# Reading a Nanobody Interface, One Variant at a Time: An Exonuclease Domain-Containing Protein

The target is an exonuclease domain-containing protein from Alphaproteobacteria, and the binder is a nanobody. Residues are numbered sequentially along each chain, not by an antibody scheme.

Target sequence: MLKRKAADVIASLPWPLVMIDFEASSLDPAGYPIEVGLAVWPRPDEPIKGWSALICPTKAWIRDGHWSPASAKVHGLHGRDLVASGWPAERVARTLNAVVWPCGTAWCDGGPYDAQWARMLFRAANVGPTFVLDDWHRLAMTLGKVARERALTRLICRPAKHRARADAEQLLLALADAAEIEVGPVEDLNVARA

Starting design, the first "current lead": QVQLVESGGGLVQAGGSLRLSCAASGSTFSILIMGWYRQAPGKQRELVAAINEGGSTKYADSVKGRFTISRDNAKNTVYLQMNSLKPGDTAVYYCNLKLDVDGSLNDYWGQGTQVTVSS

A model of the two together, with the target as the first chain:
């Protein structure tokens, strides 16, 4: 039986490839999203491009939500950073829609957590999403054992302190490692104002 | 549960035209995004054109001005009109639909139709 190479599997995904990651106030069910990151890989021969925004919490999230000191040690963010520099939920949601909507899929590795935080964001924004989330780990299972090990090795070796853009970028770099594709330095994704 | 039927591919000389169709059938659903991707041998599967519920469209730079995507919501059908075809347009073309099924967003693919443009 002929096995497909990881490069062929990755080439057959729906390009451009988009990864998404959220940071949250807590992993408790009352946690809310505080940062989102995107990484876009337009073509295998082009650089990966990244973007992120802090999310200004809604009054309801502050009133009813949970803030974990343990999660704060992981992402290094404080409530004052979110108020000072965070984007309103509507602006974040519209930007995600604008970046992702033509291909309509963004992969993530947080499973139900990323899905819940995305739902909270779009609900607070009162904007419908124009894309679906898919599971990066399910994708990785299609690559074959050796290629999946290359991808997972990158993710295991990440620094302990995580920010959403960097984490999303690592998901794409892990696919590049699996496919044995050399990628140059990551660039900034230009998100024009709507 | 949702089935996609693609048609309209084939062999055509450079400068010619083809029209691809993709019809969705199955359970009750709301079609959020309809699109066409293509993949040539040795290349990645890339977005060619997409159209959303409101009729807004996006095109790959390589096909702008030559290809037109449209949708018929009554028939749950998306079309790709391909004019001024070039040998570089040779690929398998895939229909893609993003559906809302009982409040869940779902992604469906056609089986692909070959388009070959001879020089």

Every structure and every binding outcome below is a computed estimate, presumably a reasonable one, and none has been measured.

## 1. A50V + L105M + D107P

Tighter or looser binding after A50V in CDR2 together with L105M and D107P in CDR3?

Result: Looser, by prediction, and plainly so. The starting design remains the current lead. There, the binder's A50 packs against the target's W101, L105 rests on V132, and D107 only grazes T105. The variant cannot be placed with confidence, so its own contacts are unknown. Proline is rigid and may restrain the CDR3 loop, but three mutations arrived together and none can be singled out.

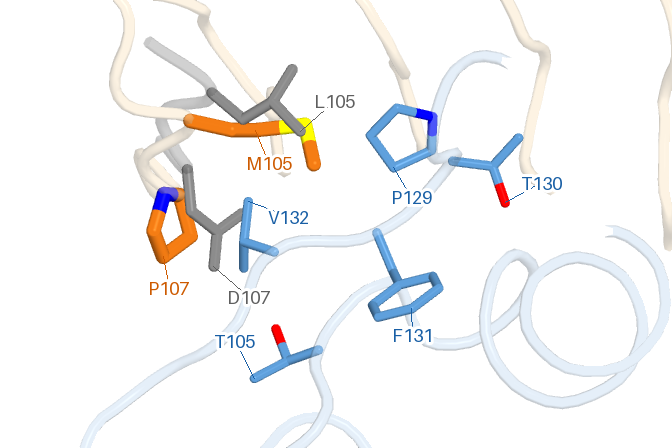
Close-up of L105M and D107P, with the old side chains gray, the new ones orange, and the target's T105, P129, T130, F131 and V132 blue. These views use one predicted model apiece and draw its polar contacts as dashes; some don't hold up in repeat predictions, and the text doesn't count them.

## 2. L32N + I33L + S56G

Can you tell me whether L32N + I33L in CDR1, joined by S56G in CDR2, improves or worsens binding to the target?

Result: It worsens it, the model predicts, by a clear margin, and the lead is unchanged. In that lead, I33 packs against the target's W101 and T130, while L32 lightly touches P129 and S56 lightly touches W101. What replaces these contacts is uncertain. One possibility is that glycine, the most flexible residue, unsettles CDR2. The trial does not separate that from the two CDR1 changes.

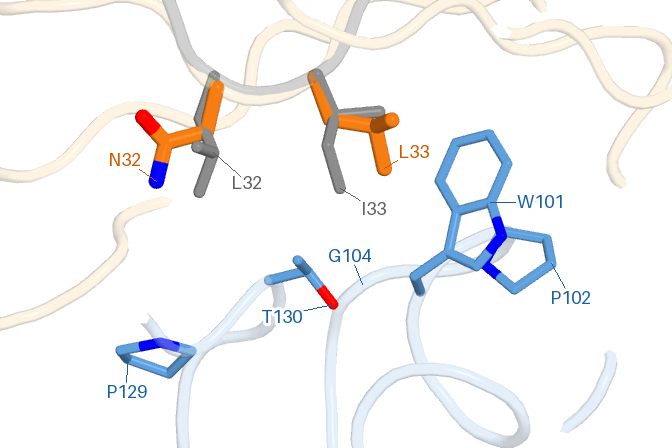
Close-up of I33L and L32N, laid onto the earlier design's pose, with the target's W101, P102, G104, P129 and T130.

## 3. L105F + N106D + D107F

Explain whether the L105F + N106D + D107F variant, with three neighbouring changes in CDR3, gains or loses affinity for the target compared with the current lead.

Result: It is predicted to lose affinity, plainly, so the starting design still leads. Its L105 packs on the target's V132, N106 brushes the same residue, and D107 brushes T105. No trustworthy pose emerges for the variant. Two bulky phenylalanines in so short a stretch may be hard to accommodate, though N106D also adds a negative charge and could share the blame.

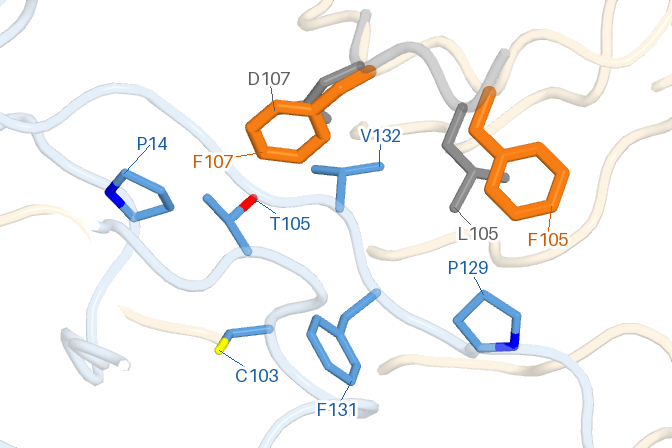
Close-up of D107F and L105F, laid onto the earlier design's pose, with the target's P14, C103, T105, P129, F131 and V132.

## 4. N52D + S104W

In a hypothetical where the current lead acquires N52D in CDR2 and S104W in CDR3, which direction would binding move?

Result: Downward, most likely; the prediction is plainly worse, and the lead stays put. N52 of the binder packs against the target's W101, whereas S104 has no lasting contact with the target. The variant's contacts cannot be read reliably. Aspartate places a negative charge where a neutral side chain had faced an aromatic ring, which may be unfavourable. Whether the tryptophan helps or hurts is hidden by the pairing.

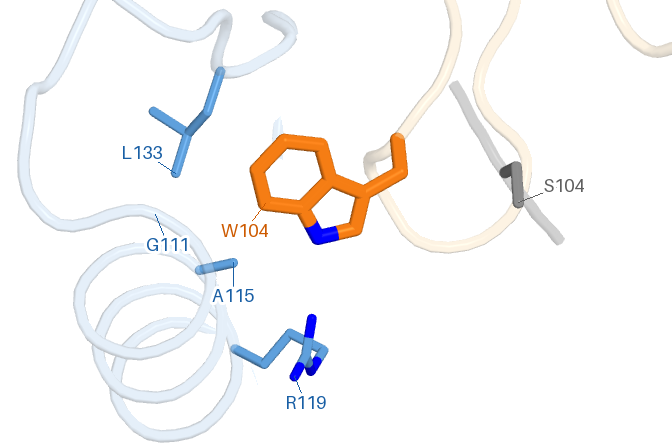
Close-up of S104W, laid onto the earlier design's pose, with the target's G111, A115, R119 and L133.

## 5. L32R + K98R + L105I

Does L32R in CDR1, combined with K98R and L105I in CDR3, favour binding or disfavour it?

Result: It disfavours it, according to the prediction, and clearly. The lead is kept. In it, the K98 side chain hydrogen-bonds to the backbone of the target's C103 and packs on G104 and V132; L105 also packs on V132, and L32 barely meets P129. The new arrangement is not resolved. Arginine keeps the lysine's positive charge at position 98, but it is bulkier, and that may matter. The other two mutations could matter just as much.

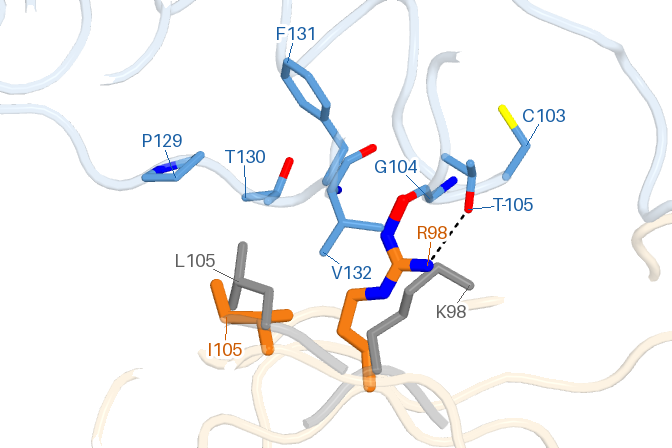
Close-up of K98R and L105I, with the target's C103, G104, T105, P129, T130, F131 and V132.

## 6. A50Y + I51L + L105W

Consider A50Y + I51L in CDR2 with L105W in CDR3. Does the variant raise, lower, or preserve binding to the target?

Result: It lowers it, in a plain predicted loss, and the starting design continues as lead. Its small A50 sits against the target's W101, I51 hardly reaches that same tryptophan, and L105 packs on V132. The variant has no dependable pose. Tyrosine and tryptophan add a good deal of bulk at two positions already in contact with the target, so crowding is a fair guess.

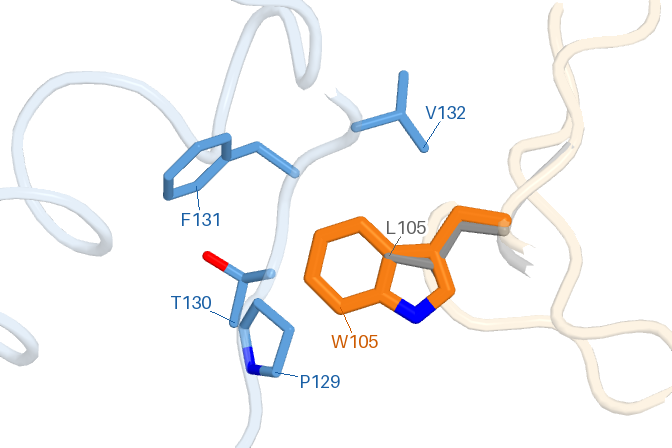
Close-up of L105W, laid onto the earlier design's pose, with the target's P129, T130, F131 and V132.

## 7. A50I + L105R + D107T

Tighter or looser binding after A50I in CDR2 plus L105R and D107T in CDR3?

Result: Looser, and plainly, as far as the model can tell. The lead does not change. The contacts at stake are A50 on the target's W101, L105 on V132, and the faint touch of D107 on T105. Their replacements are not confidently modelled. L105R swaps a greasy side chain for a charged one beside a nonpolar valine, a likely mismatch, although its two companions prevent a firm verdict.

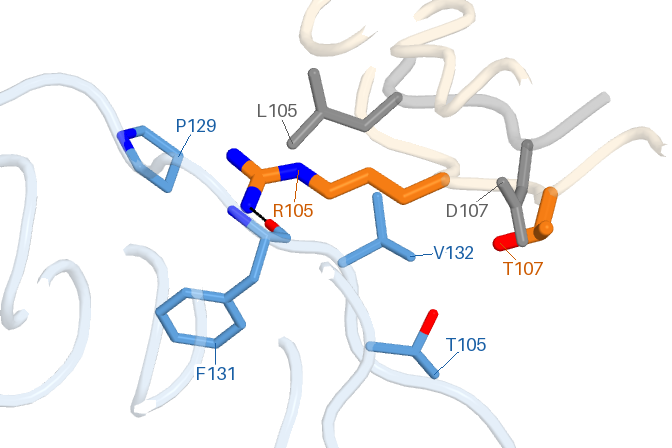
Close-up of L105R and D107T, with the target's T105, P129, F131 and V132.

## 8. N52S + L105V

Can you tell me whether N52S in CDR2 with L105V in CDR3 improves or worsens binding to the target?

Result: It worsens it, by a plain predicted margin, and the starting design is retained. N52 packs against the target's W101 and L105 against V132. Both mutations shorten the side chain, which probably leaves less surface to pack with. The variant's pose is too uncertain to confirm this, or to show which of the two shortenings costs more.

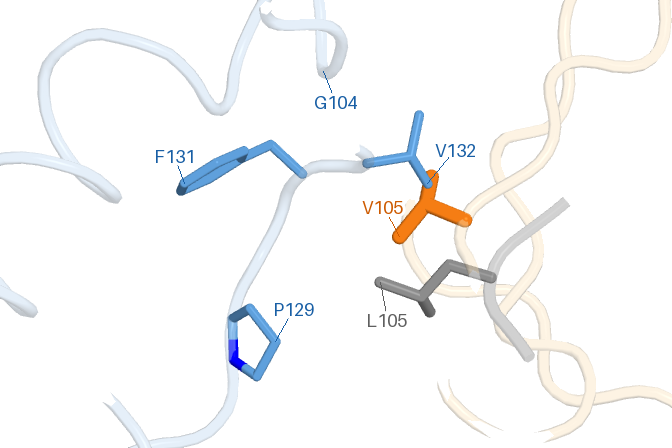
Close-up of L105V, laid onto the earlier design's pose, with the target's G104, P129, F131 and V132.

## 9. L32N + I33A + S104W

Explain whether the L32N + I33A + S104W variant, with two changes in CDR1 and one in CDR3, gains or loses affinity for the target compared with the current lead.

Result: It gains affinity, and the predicted gain is large. This variant becomes the current lead, and all three mutations are carried forward. Where L32 only brushed the target's P129, the N32 side chain hydrogen-bonds to that residue's backbone. I33 had packed on W101 and T130; the smaller A33 packs on P102, C103 and T130. S104 had no steady partner, but W104 packs on A118, R119, F122, P129 and L133 and hydrogen-bonds to the backbone of F131. K98 also gains packing on C103, and L105 on P129 and F131. A large aromatic side chain probably suits this mostly nonpolar patch. Still, L32N and S104W each appeared earlier in losing company, so the credit belongs to the combination.

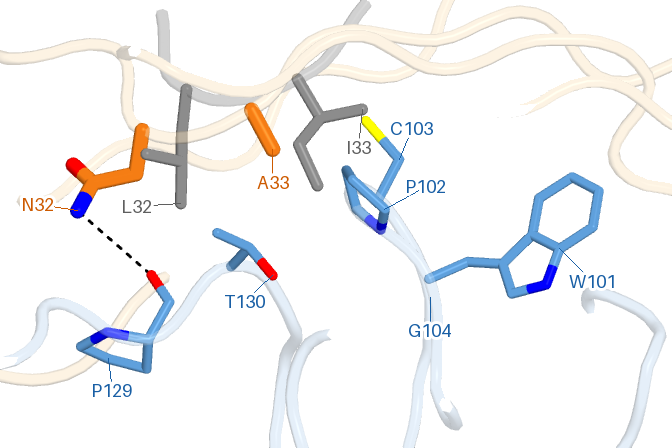
Close-up of I33A and L32N, with the target's W101, P102, C103, G104, P129 and T130.

## 10. Y59W + D107E

In a hypothetical where the new lead acquires Y59W in CDR2 and D107E in CDR3, which direction would binding move?

Result: Downward, most likely, and a long way by prediction. The lead from trial 9 stands. In it, D107 packs on the target's V132, while Y59 makes only slight contact with W101. The variant's contacts are unclear. Glutamate keeps aspartate's negative charge but is longer, so size rather than charge may be the trouble at 107. Y59W could equally be responsible.

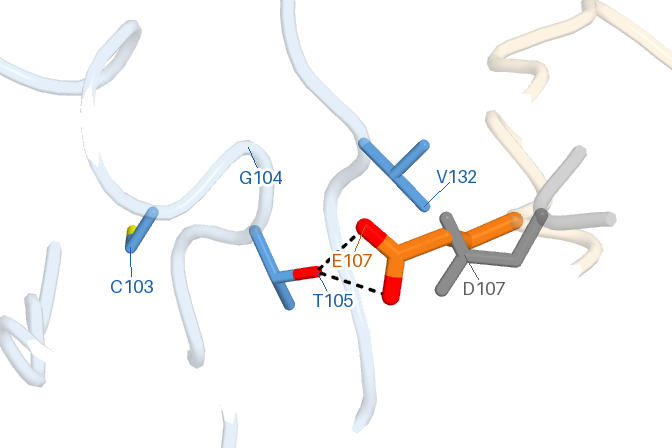
Close-up of D107E, with the target's C103, G104, T105 and V132.

## 11. N52Y + K58R + Y59F

Does N52Y + K58R + Y59F, all in CDR2, favour binding or disfavour it?

Result: It disfavours it, with a large predicted loss, and the lead holds. N52 now packs on the target's P102, K58 packs on W101 and P102, and Y59 skims W101. No confident contacts can be assigned to the replacements. K58R preserves the positive charge and Y59F the aromatic ring, so the much larger tyrosine at 52 is a reasonable suspect, though not a proven one.

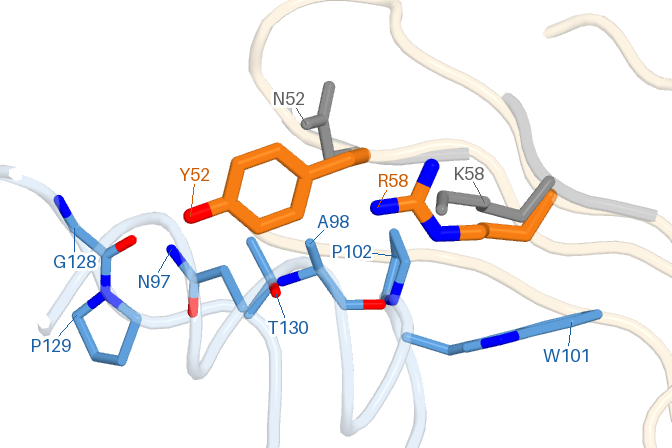
Close-up of N52Y and K58R, laid onto the earlier design's pose, with the target's N97, A98, W101, P102, G128, P129 and T130.

## 12. A50V + Y59W + D107E

Consider A50V + Y59W in CDR2 with D107E in CDR3. Does the variant raise, lower, or preserve binding to the target?

Result: It lowers it, far below the lead by prediction, so nothing is carried forward. A50 packs on the target's P102, D107 on V132, and Y59 barely reaches W101. Y59W and D107E had already done badly as a pair in trial 10, and adding A50V does not rescue them. With the pose unresolved, the effect of the slightly larger valine cannot be judged separately.

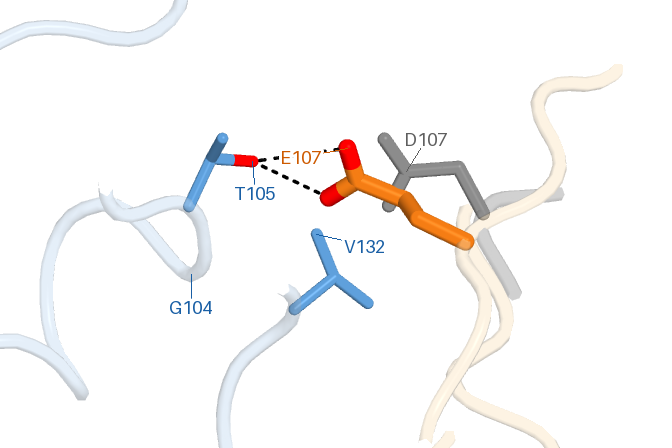
Close-up of D107E, with the target's G104, T105 and V132.

## 13. A33M + W104S

Tighter or looser binding after A33M in CDR1 and W104S in CDR3, the latter restoring the starting residue?

Result: Looser, and by a wide predicted margin; the lead keeps both its alanine and its tryptophan. A33 packs on the target's P102, C103 and T130. W104 covers A118, R119, F122, P129 and L133 and hydrogen-bonds to the backbone of F131. Serine is far too small to cover the same area, which probably accounts for some of the loss. The longer methionine may add to it, but the trial does not say how much.

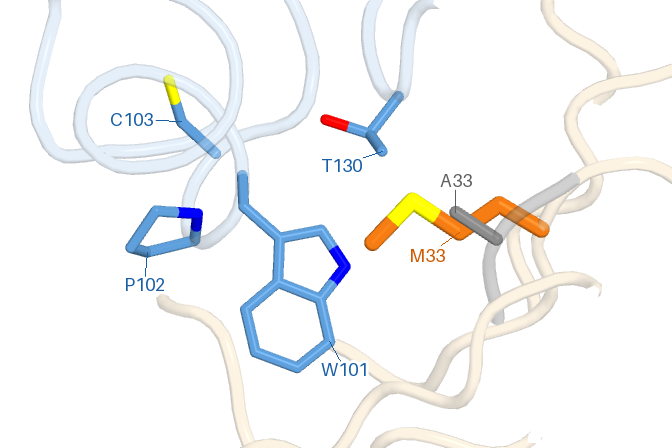
Close-up of A33M, with the target's W101, P102, C103 and T130.

## 14. T28I + E53N

Can you tell me whether T28I in CDR1 with E53N in CDR2 improves or worsens binding to the target?

Result: It improves it, by a plain predicted step. Both mutations are carried forward, and this variant becomes the current lead. Neither position has a steady contact with the target, before or after the change, so the contacts do not explain the gain. Nor can it be assigned to one mutation over the other.

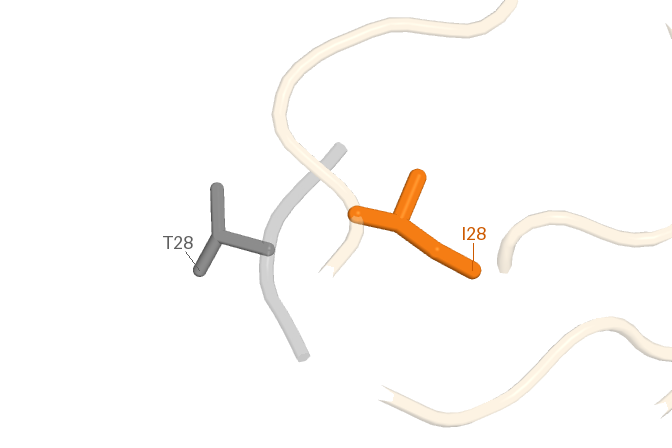
Close-up of T28I, with no target residue close enough to be drawn.

## 15. N32F + N96F

Explain whether the N32F + N96F variant, with one change in CDR1 and one in CDR3, gains or loses affinity for the target compared with the current lead.

Result: It loses affinity, heavily, in the model's estimate, and the lead from trial 14 remains. The N32 side chain hydrogen-bonds to the backbone of the target's P129, and N96 lightly touches C103. Phenylalanine's side chain cannot form hydrogen bonds like asparagine's, so the bond at 32 would be lost. That is a plausible cause, but N96F came along and the variant has no clear pose.

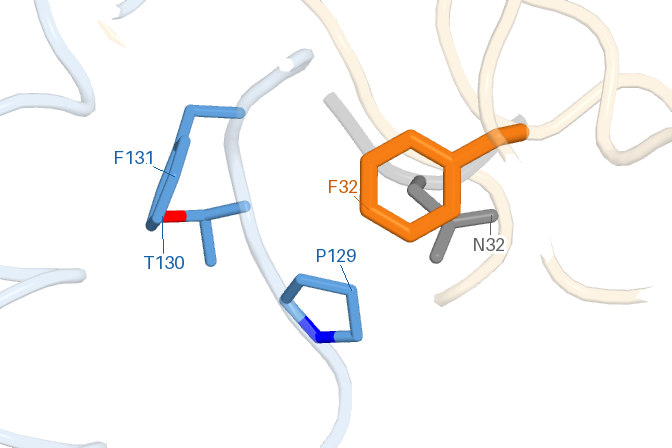
Close-up of N32F, with the target's P129, T130 and F131.

## 16. V101I + W104R + D107N

In a hypothetical where the current lead acquires V101I + W104R + D107N, all in CDR3, which direction would binding move?

Result: Downward, most likely, with a large predicted drop; the lead is untouched. W104 packs on the target's A118, R119, F122, P129, F131 and L133 and hydrogen-bonds to the backbone of F131. D107 packs on V132, and V101 has no steady contact. Arginine at 104 would bring a positive charge close to the target's own R119, where like charges should repel. The variant's pose is uncertain, and D107N may contribute as well.

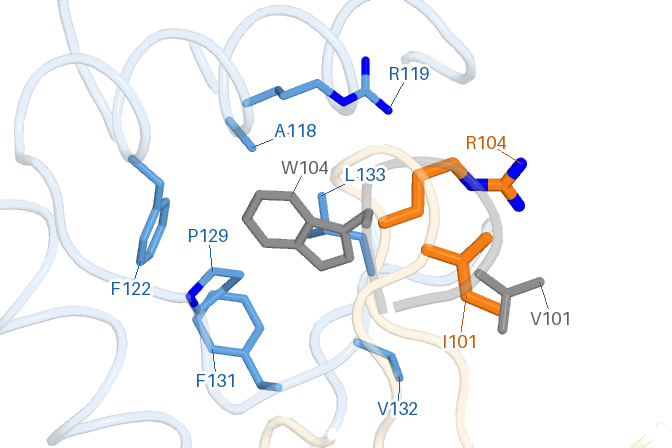
Close-up of W104R and V101I, laid onto the earlier design's pose, with the target's A118, R119, F122, P129, F131, V132 and L133.

## 17. Y59F + D102K + D107Y

Does Y59F in CDR2, together with D102K and D107Y in CDR3, favour binding or disfavour it?

Result: It disfavours it, and strongly, by prediction. The lead from trial 14 is kept. There, D102 lightly touches the target's R119, D107 packs on V132, and Y59 just meets W101. D102K replaces a negative charge near that arginine with a positive one, which probably hurts. The bulkier tyrosine at 107 may hurt too, and the unresolved pose leaves the shares unknown.

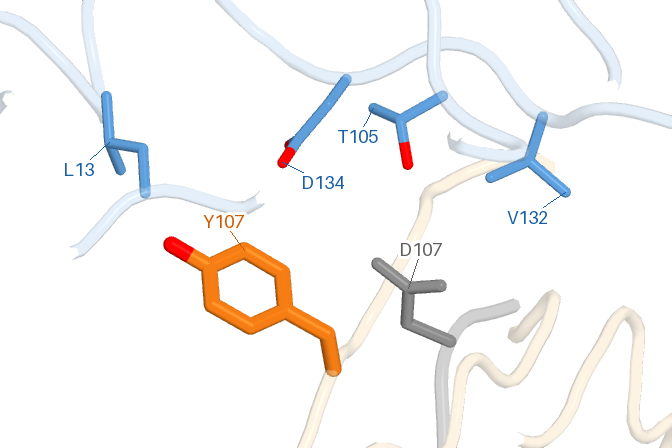
Close-up of D107Y, with the target's L13, T105, V132 and D134.

## The Design That Comes Out Ahead

The overall best is the variant from trial 14. It differs from the starting design by T28I, L32N, I33A, E53N and S104W, and is predicted to bind far better. Its modelled interface is held with moderate confidence.

Final design: QVQLVESGGGLVQAGGSLRLSCAASGSIFSINAMGWYRQAPGKQRELVAAINNGGSTKYADSVKGRFTISRDNAKNTVYLQMNSLKPGDTAVYYCNLKLDVDGWLNDYWGQGTQVTVSS

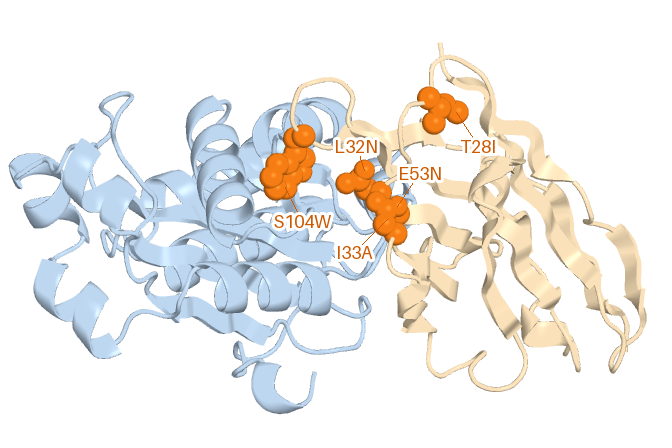
The whole final complex, with the target pale blue, the binder pale orange, and the side chains that differ from the start shown as orange spheres.

## What This Target Wants from a Binder

The predictions favor a large aromatic side chain at binder position 104, set against the target's A118, R119, F122, P129, F131 and L133. Both variants that removed W104, for serine or arginine, fell far behind, though other mutations came with them. Tryptophan alone is no guarantee: it also appeared in a losing variant beside N52D.

In CDR1, they favor a small polar asparagine at 32, able to hydrogen-bond to the backbone of P129, and a small alanine at 33 against P102, C103 and T130. L32N lost when paired with I33L and S56G, so its neighbours matter.

In CDR3, keep K98 for its reach to the backbone of C103, and L105 for its medium-sized, greasy packing. Six replacements at 105, whether larger, smaller or charged, all sat in losing variants. D107 also looks best left alone: even glutamate, with the same charge, lost both times, always beside Y59W.

In CDR2, the predictions favor a small residue at 50, asparagine at 52 and lysine at 58, facing the target's A98, W101 and P102. Avoid added bulk there, and avoid extra positive charge near R119.

The framework residues Y37, Q39, Q44, R45, L47 and W109 hold the target's 11–16 stretch along with parts of P44, W101 and C103. They were never varied, so keeping them is the cautious choice. The gain from T28I and E53N is a reminder that residues away from the interface can matter in ways the contacts do not explain.